Side-chain edits in a minibinder against a PolB-like exonuclease domain

The starting design was a 64-residue minibinder that laid its fourth helix across a helix and a neighboring strand of the target, a predicted 3'-5' exonuclease PolB-like domain-containing protein from Victivallis lenta. All structures and binding effects here are model predictions, and experiments might show otherwise.

Target sequence: MFYVFDIETMPDSSKISLLPEPEVKLGNLKDETKIAEKKAEARAEQIAKMALNPLYGRIICAVFSAPGVNGELESYRLTAGDDDEEEAALIAGCFDVLRQDGARLVTWNGMCFDVPFLFKRAAILGVPLHDVPVLPFWCKRYSTGPHIDLMQVWSNWNSQQYAKLDDVAGVCADDHKIKIDFRDFPELVKTEDGRNRIADYCEQDVRLTYRNFQKFNGVLF

Starting binder sequence: MKFEDFIKILAKESGLSEEEVKEIFRQHSNIDFEEIEKAGTLSKYLYLRLKFLFEFLLKRLKNQ

Co-folded model of the target and the binder:
């Protein structure tokens, strides 16, 4: 059985103090107010980028979706806050899915981001795999088993040909992502409503990924 | 949270008996459920771990 899979991440607030001073290009700028604005903007960008690196970010949402008995997508949604125990439980829940016999993944960029992020966070937090195959099993370059990375399929494994999920879905499925400001995630994870909004956003990416899967299936793989 | 209260919550939300909830964990997971039951209380991690696992197991059993 295949699962369409996506995660959402955010900065691990406990790692902010480990960041170096941000790089700021000031040129000949001497206005102290504008200098402060540029430094603040560089710092904000640096903090936002923590979410992309498993050393400094954490997983706050994961969605696995598969067609149910009626052919409609049914989603399994995991959420966590800015907390190691919650994230560890989320990761263990992801491994419950990957442990299923014959489990396969369908993603957009999951070979380069989502799956390595998941396994690296598991290693950092000490979440055991048990019978789940190790990371290389899920991330074989030039392969669509057990993982179909649609961005790799689209680009033919050429990083110069990568395309954004939203751009391909806009052309192939006449659909676009609802925007969310990922800088809101640290506040959103503090409430059940906020976690549900993040999960709704994550599930929307899964639905777009599935629509692209249906278009590519039998043509590009 | 007390283990017994957790089981009551899952039973109520799923419409299953408490013994049916426990049996799902025993038969369909690799969790040492007996050790968790013996401990009597759940840490934050175990509460979330078991809640997520139960939700997944119910979806899988529904699709059989």
């Amino acid at each position: 059985m295949f699962y369409v899979f996506d995660i959402e991440t955010m900065p691990d607030s406990s790692k902010i103090s480990l960041l170096p001073e941000p790089e700021v290009k000031l040129g000949n700028l001497k206005d102290e107010t504008k200098i402060a604005e540029k430094k603040a903007e560089a710092r904000a960008e640096q903090i936002a980028k923590m979410a992309l690196n498993p050393l400094y970010g954490r997983i706050i949402c994961a969605v696995f979706s598969a067609p149910g008995v009626n052919g409609e997508l049914e989603s399994y949604r995991l959420t966590a806050g800015d907390d190691d125990e919650e994230e560890a439980a989320l990761i263990a829940g992801c491994f419950d899915v990957l442990r299923q016999d014959g489990a396969r993944l369908v993603t957009w960029n999951g070979m380069c981001f989502d799956v390595p992020f998941l396994f690296k966070r598991a290693a950092i937090l000490g979440v055991p795999l048990h019978d789940v195959p190790v990371l290389p099993f899920w991330c074989k370059r030039y392969s669509t088993g057990p993982h179909i990375d649609l961005m790799q399929v689209w680009s033919n494994w050429n990083s110069q040909q990568y395309a954004k999920l939203d751009d391909v879905a806009g052309v192939c499925a006449d659909d676009h992502k609802i925007k969310i400001d990922f800088r809101d995630f640290p506040e959103l994870v503090k409430t059940e409503d906020g976690r549900n909004r993040i999960a709704d956003y994550c599930e929307q990416d899964v639905r777009l990924t599935y629509r692209n899967f249906q278009k590519f299936n039998g043509v590009l793989f | 949270m007390k283990f017994e209260d957790f089981i009551k919550i899952l039973a109520k939300e799923s419409g299953l008996s408490e013994e049916e909830v426990k049996e799902i964990f025993r038969q369909h997971s690799n969790i040492d459920f007996e050790e968790i039951e013996k401990a009597g209380t759940l840490s934050k991690y175990l509460y979330l771990r078991l809640k997520f696992l139960f939700e997944f197991l119910l979806k899988r059993l529904k699709n059989q």

At one end of the binding helix, Lys44 formed salt bridges with target Asp83 and Glu86, while Tyr45, Leu48 and Arg49 lay along the target helix. In the middle, binder Phe52 and Phe56 covered a largely hydrophobic patch. At the other end, binder Lys59 and Asn63 reached the target strand. This design was the first baseline, and any variant that improved on the baseline replaced it.

The first design combined Asn30 to Trp, Lys44 to Asn, Phe56 to Met and Lys59 to His, and its predicted affinity fell far below the baseline. No reliable bound arrangement emerged. The edits removed the Lys44 charge, the ring lying against target Tyr76 and Val97, and the lysine that hydrogen-bonded to the backbone of target Ser75, but their effects could not be separated.

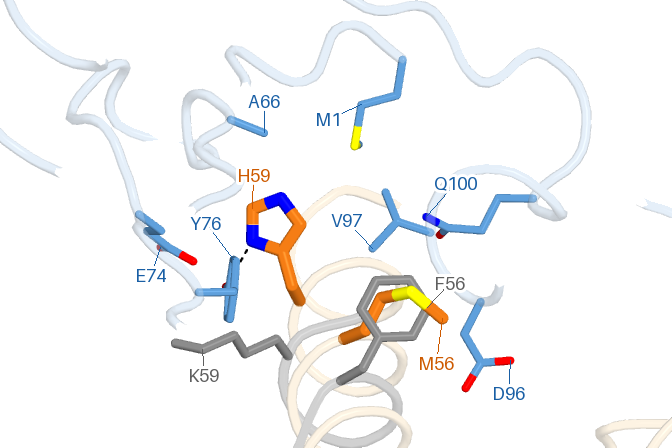
Phe56 to Met and Lys59 to His near target Glu74, Tyr76 and Val97, with old side chains gray, new ones orange and target residues blue. Only one of the repeated predictions is pictured each time, with dashes for its possible hydrogen bonds; the description keeps to bonds found in a majority of the models.

Our calculations indicated that Tyr45 to Glu disfavored complex formation. The tyrosine had rested against target Glu85, Ala88 and Ala89, whereas glutamate kept only the alanines. Trading a broad ring for a negative charge beside an acidic residue probably accounted for the loss.

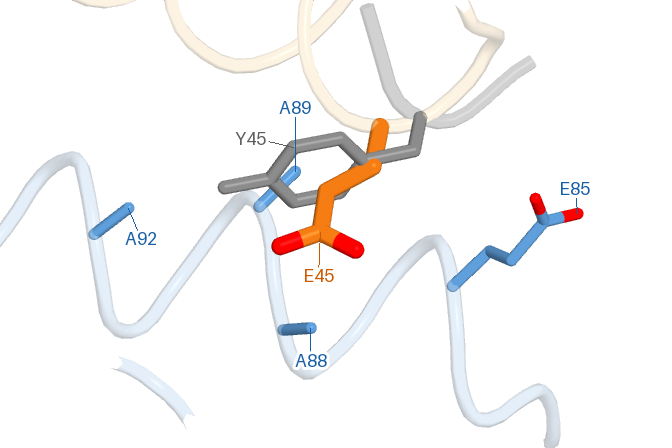
Tyr45 to Glu beside target Glu85, Ala88 and Ala89.

Applied together, Lys44 to Arg and Arg49 to Glu were predicted to be highly detrimental to binding, and the binder could not be placed with confidence. Arg49 had formed a salt bridge with target Asp96, so reversing its charge may have introduced repulsion, although neither edit was tested alone.

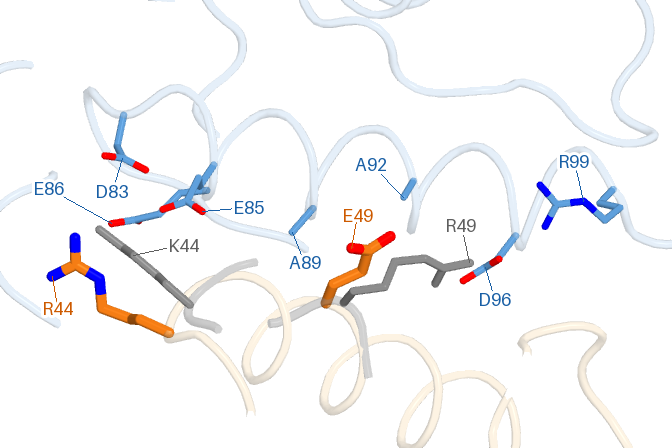
Lys44 to Arg and Arg49 to Glu, laid onto the earlier pose, near target Asp83, Glu86 and Asp96.

Phe6 to Leu with Arg60 to Ile produced tighter modelled binding than the baseline. Position 6 had no lasting target contact in either form. Arg60 had hydrogen-bonded to target Gln100, while isoleucine only grazed target Tyr3 and Gln100. Binder Lys44 also lost its salt bridge to target Glu86, and binder Leu53 eased away from target Asp96. These contacts did not explain the gain. Both edits were carried forward.

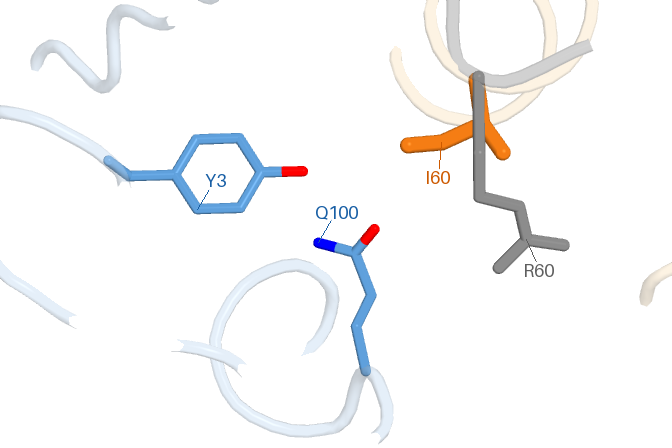
Arg60 to Ile near target Tyr3 and Gln100.

Glu34 to Asp against the new baseline was a predicted tie and was not kept. Both acidic side chains sat on the binder's third helix without steadily engaging the target.

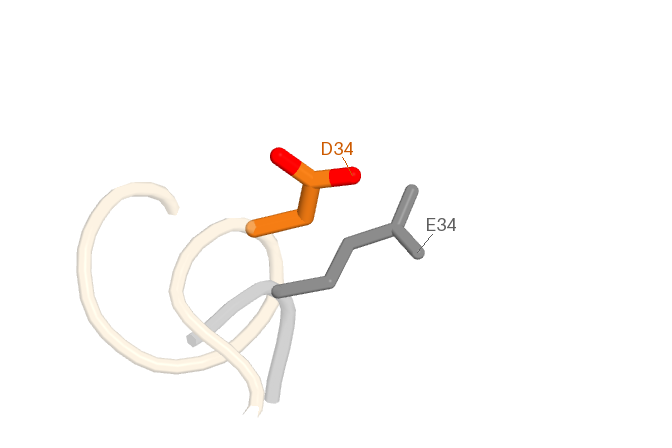
Glu34 to Asp, with no target residue close enough to be drawn.

Following Leu53 to Ser and Glu55 to Gln, computed affinity decreased. Before and after, both positions only brushed target Tyr76, and position 53 also brushed target Asp96. The contacts offered no explanation, though serine's lower helix propensity may have mattered.

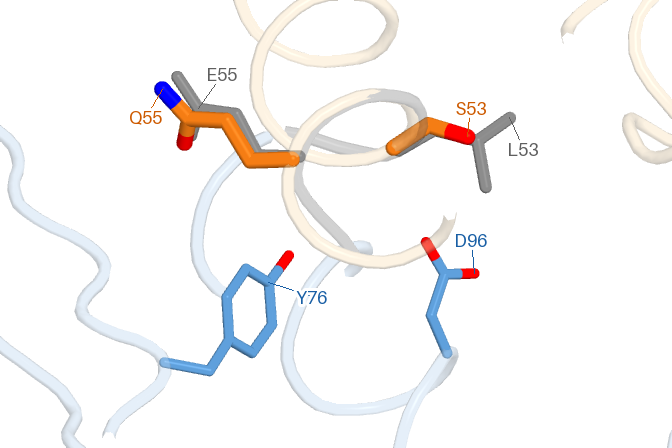
Leu53 to Ser and Glu55 to Gln near target Tyr76 and Asp96.

Phe52 to Leu strongly disfavored complex formation in our calculations. Phenylalanine had nestled against target Leu78, Ala89 and Leu90 and made a backbone hydrogen bond with target Tyr76. Leucine merely leaned on that tyrosine, and the binder shifted. Hydrophobicity alone appeared insufficient here without the ring's size and shape.

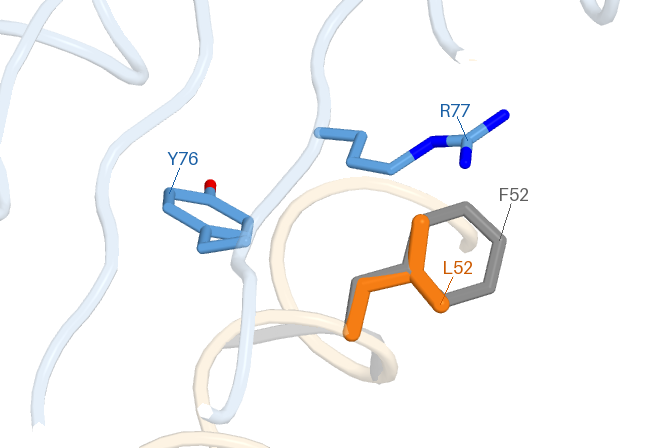
Phe52 to Leu near target Tyr76 and Arg77, with the old binder laid onto the new pose.

A design pairing Lys44 to Ser with Phe52 to Leu was predicted to be very harmful to binding. Serine gave up the salt bridge to target Asp83, leucine again reached only target Tyr76, and the binder sat differently. Because the leucine edit was damaging by itself, the cost of the serine remained unclear.

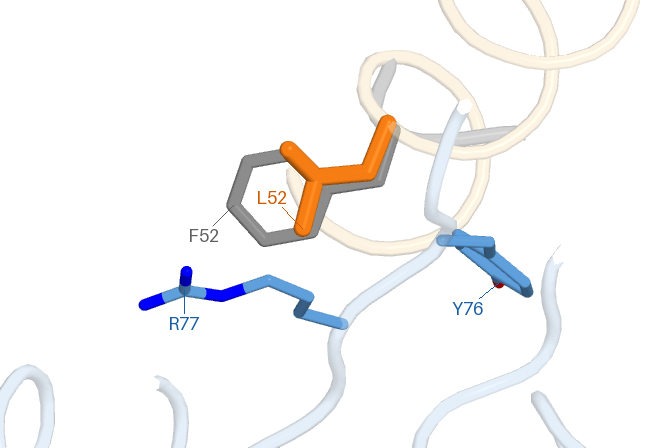
Phe52 to Leu in the paired design near target Tyr76 and Arg77, with the old binder laid onto the new pose.

Ser43 to Ala gave much looser predicted binding than the baseline. The serine, in the loop just before the binding helix, had only skimmed target Glu85. Alanine held no stable contact, and the pose changed. So small a contact hardly explained the loss, but serines often cap the start of a helix, which alanine's side chain cannot do.

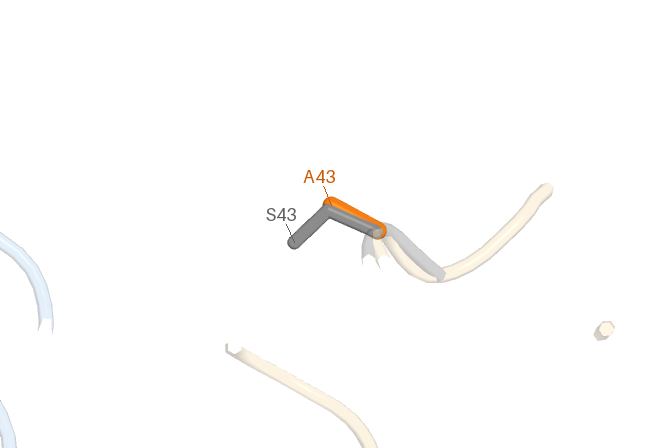
Ser43 to Ala, with the old binder laid onto the new pose and no target residue near enough to draw.

Comparing Ser43 to Val plus Leu53 to Tyr with the baseline gave the baseline a large computed advantage. In an altered pose, the tyrosine lay against target Tyr76, Asp96 and Val97 and hydrogen-bonded to target Gln100 and the Asp96 backbone, while valine made no lasting contact. Loss of the serine hydroxyl may again have contributed, and the added contacts did not ensure a better design.

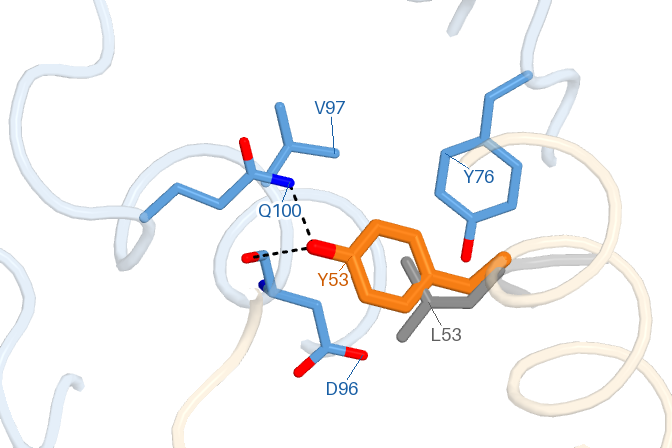
Leu53 to Tyr among target Tyr76, Asp96, Val97 and Gln100, with the old binder laid onto the new pose.

With Phe56 to Asn, predicted affinity dropped sharply. The ring had spanned target Tyr76, Asp96, Val97 and Gln100, of which asparagine retained only the tyrosine. The small polar side chain probably left this patch poorly covered.

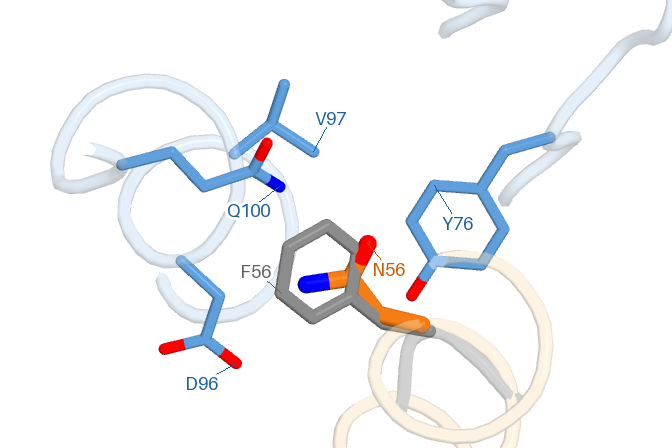
Phe56 to Asn beside target Tyr76, Asp96, Val97 and Gln100.

Calculations on a design carrying Tyr45 to Asp, Phe56 to Arg, Lys59 to Ser and Asn63 to Tyr indicated that complex formation was heavily disfavored. No dependable pose was found. An acid near target Glu85 and removal of the Phe56 ring both echoed earlier losses, though no single edit could be blamed.

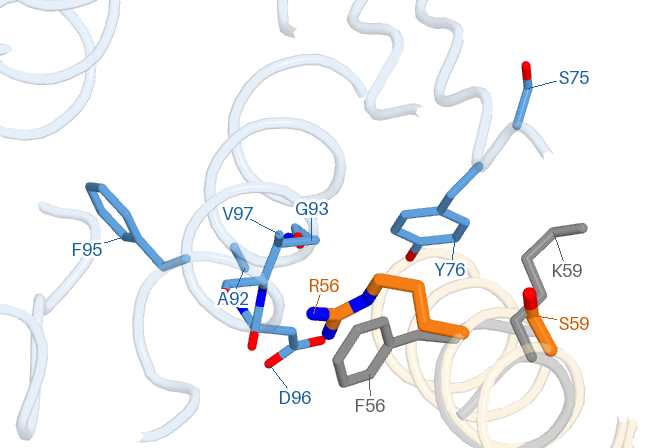
Phe56 to Arg and Lys59 to Ser, laid onto the earlier pose, near target Ser75, Tyr76 and Asp96.

Lys59 to Arg was predicted to be neutral for binding and was not adopted. Arginine preserved the hydrogen bond to the backbone of target Ser75 and the packing against target Tyr76, suggesting that the two long, basic side chains served much the same role.

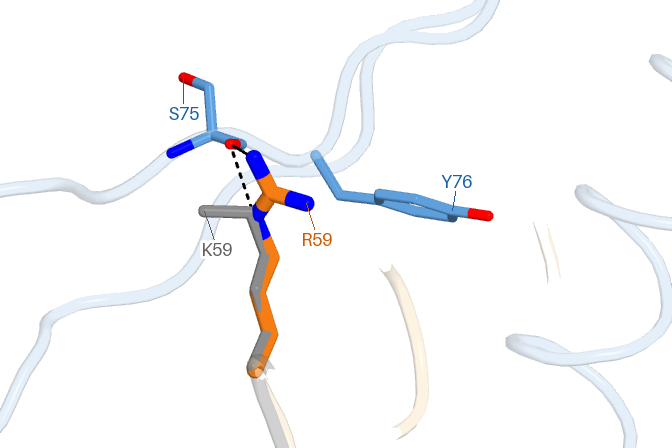
Lys59 to Arg beside target Ser75 and Tyr76.

Together, Tyr45 to Arg, Leu48 to Pro, Leu53 to Phe and Glu55 to Leu produced far weaker modelled binding. The binder took up a different position, with Arg45 forming a salt bridge to target Glu85, Phe53 lying across target Tyr76 and Val97, and Leu55 disengaged. Proline lost the leucine's contacts with target Glu86 and Ala89. Lacking a backbone amide hydrogen, it may also have distorted the binding helix.

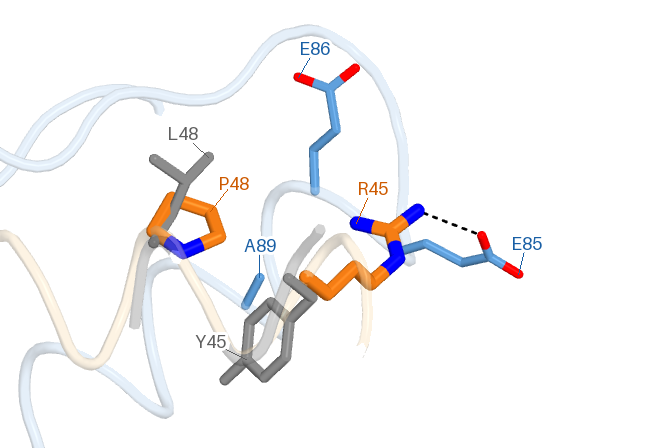
Tyr45 to Arg and Leu48 to Pro near target Glu85, Glu86 and Ala89, with the old binder laid onto the new pose.

Leu48 to Ile came out level with the baseline in predicted binding, so leucine stayed. Isoleucine met the same target residues, Glu86 and Ala89, suggesting some tolerance for aliphatic shape.

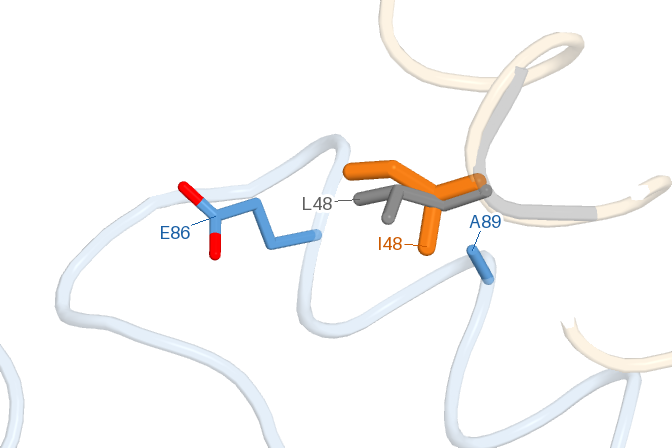
Leu48 to Ile against target Glu86 and Ala89.

After Lys59 to Phe, computed affinity increased. The hydrogen bond to the backbone of target Ser75 disappeared, but packing extended from target Ser75 and Tyr76 to include Tyr3 and Glu74. Binder Lys62 also gained a salt bridge with target Glu74. A flat ring seemed to cover these strands better than a flexible, charged chain, and this design became the baseline.

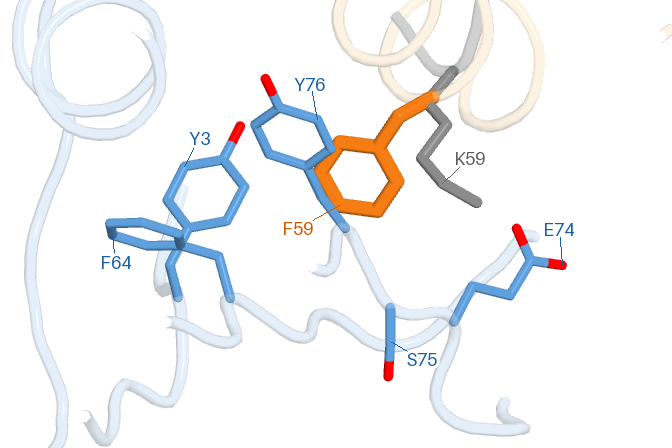
Lys59 to Phe among target Tyr3, Glu74, Ser75 and Tyr76.

Our calculations indicated that Glu35 to Ala, Leu48 to Val, Arg49 to Tyr and Phe59 to Tyr together favored complex formation, and all were kept. Position 35 had no persistent target contact, and Val48 retained target Ala89 but lost Glu86. Tyr49 lay along target Ala89, Ala92 and Asp96, replacing the salt bridge to that aspartate with a hydrogen bond and removing a positive charge near target Arg99. Tyr59 kept the ring contacts and added hydrogen bonds to the backbones of target Ala66 and Glu74, although the salt bridge from binder Lys62 was lost. Either tyrosine could plausibly have helped, but neither was isolated.

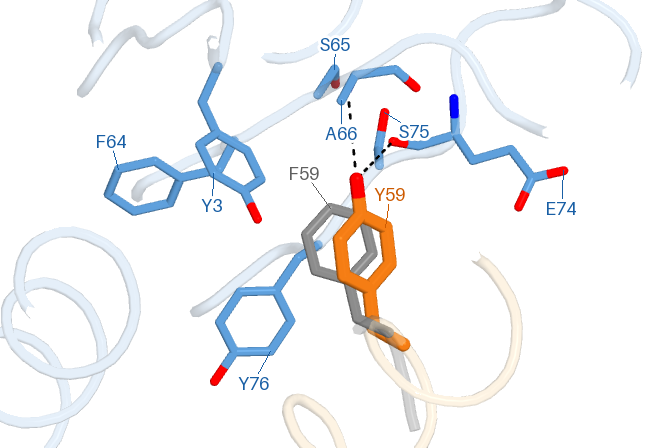
Phe59 to Tyr among target Tyr3, Ala66, Glu74, Ser75 and Tyr76.

This last design was the best overall, with a confidently modelled interface and far better predicted binding than the start. It carried Phe6 to Leu, Glu35 to Ala, Leu48 to Val, Arg49 to Tyr, Lys59 to Tyr and Arg60 to Ile.

Final binder sequence: MKFEDLIKILAKESGLSEEEVKEIFRQHSNIDFEAIEKAGTLSKYLYVYLKFLFEFLLYILKNQ

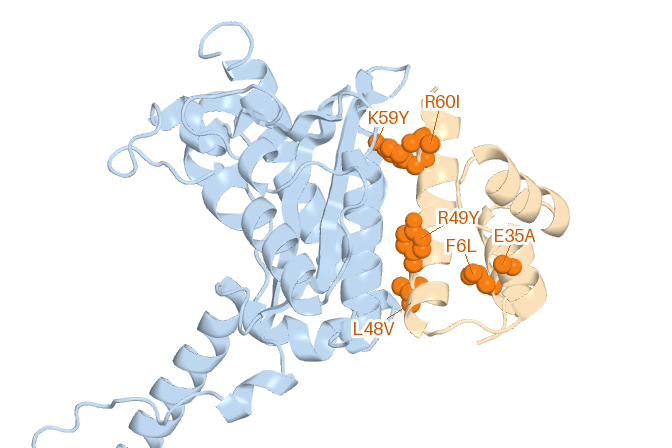
The final complex, with the target pale blue, the binder pale orange and side chains that differ from the start as orange spheres.

Against this target, the predictions favored a helix with an aromatic face. Binder Phe52 and Phe56 carried the center, covering target Tyr76, Leu78, Leu90 and Val97. They were best flanked by Tyr45 on the target helix and an aromatic ring at binder position 59 on the target strands. The best design also offered Lys44 to target Asp83, an aliphatic side chain at position 48, and tyrosines at 49 and 59 that combined packing with hydrogen bonding. The predictions argued against shrinking either central ring, replacing binder Ser43 or placing an acid at position 45. Less certainly, since these edits came with others, they also disfavored an acid at 49 and proline within the binding helix.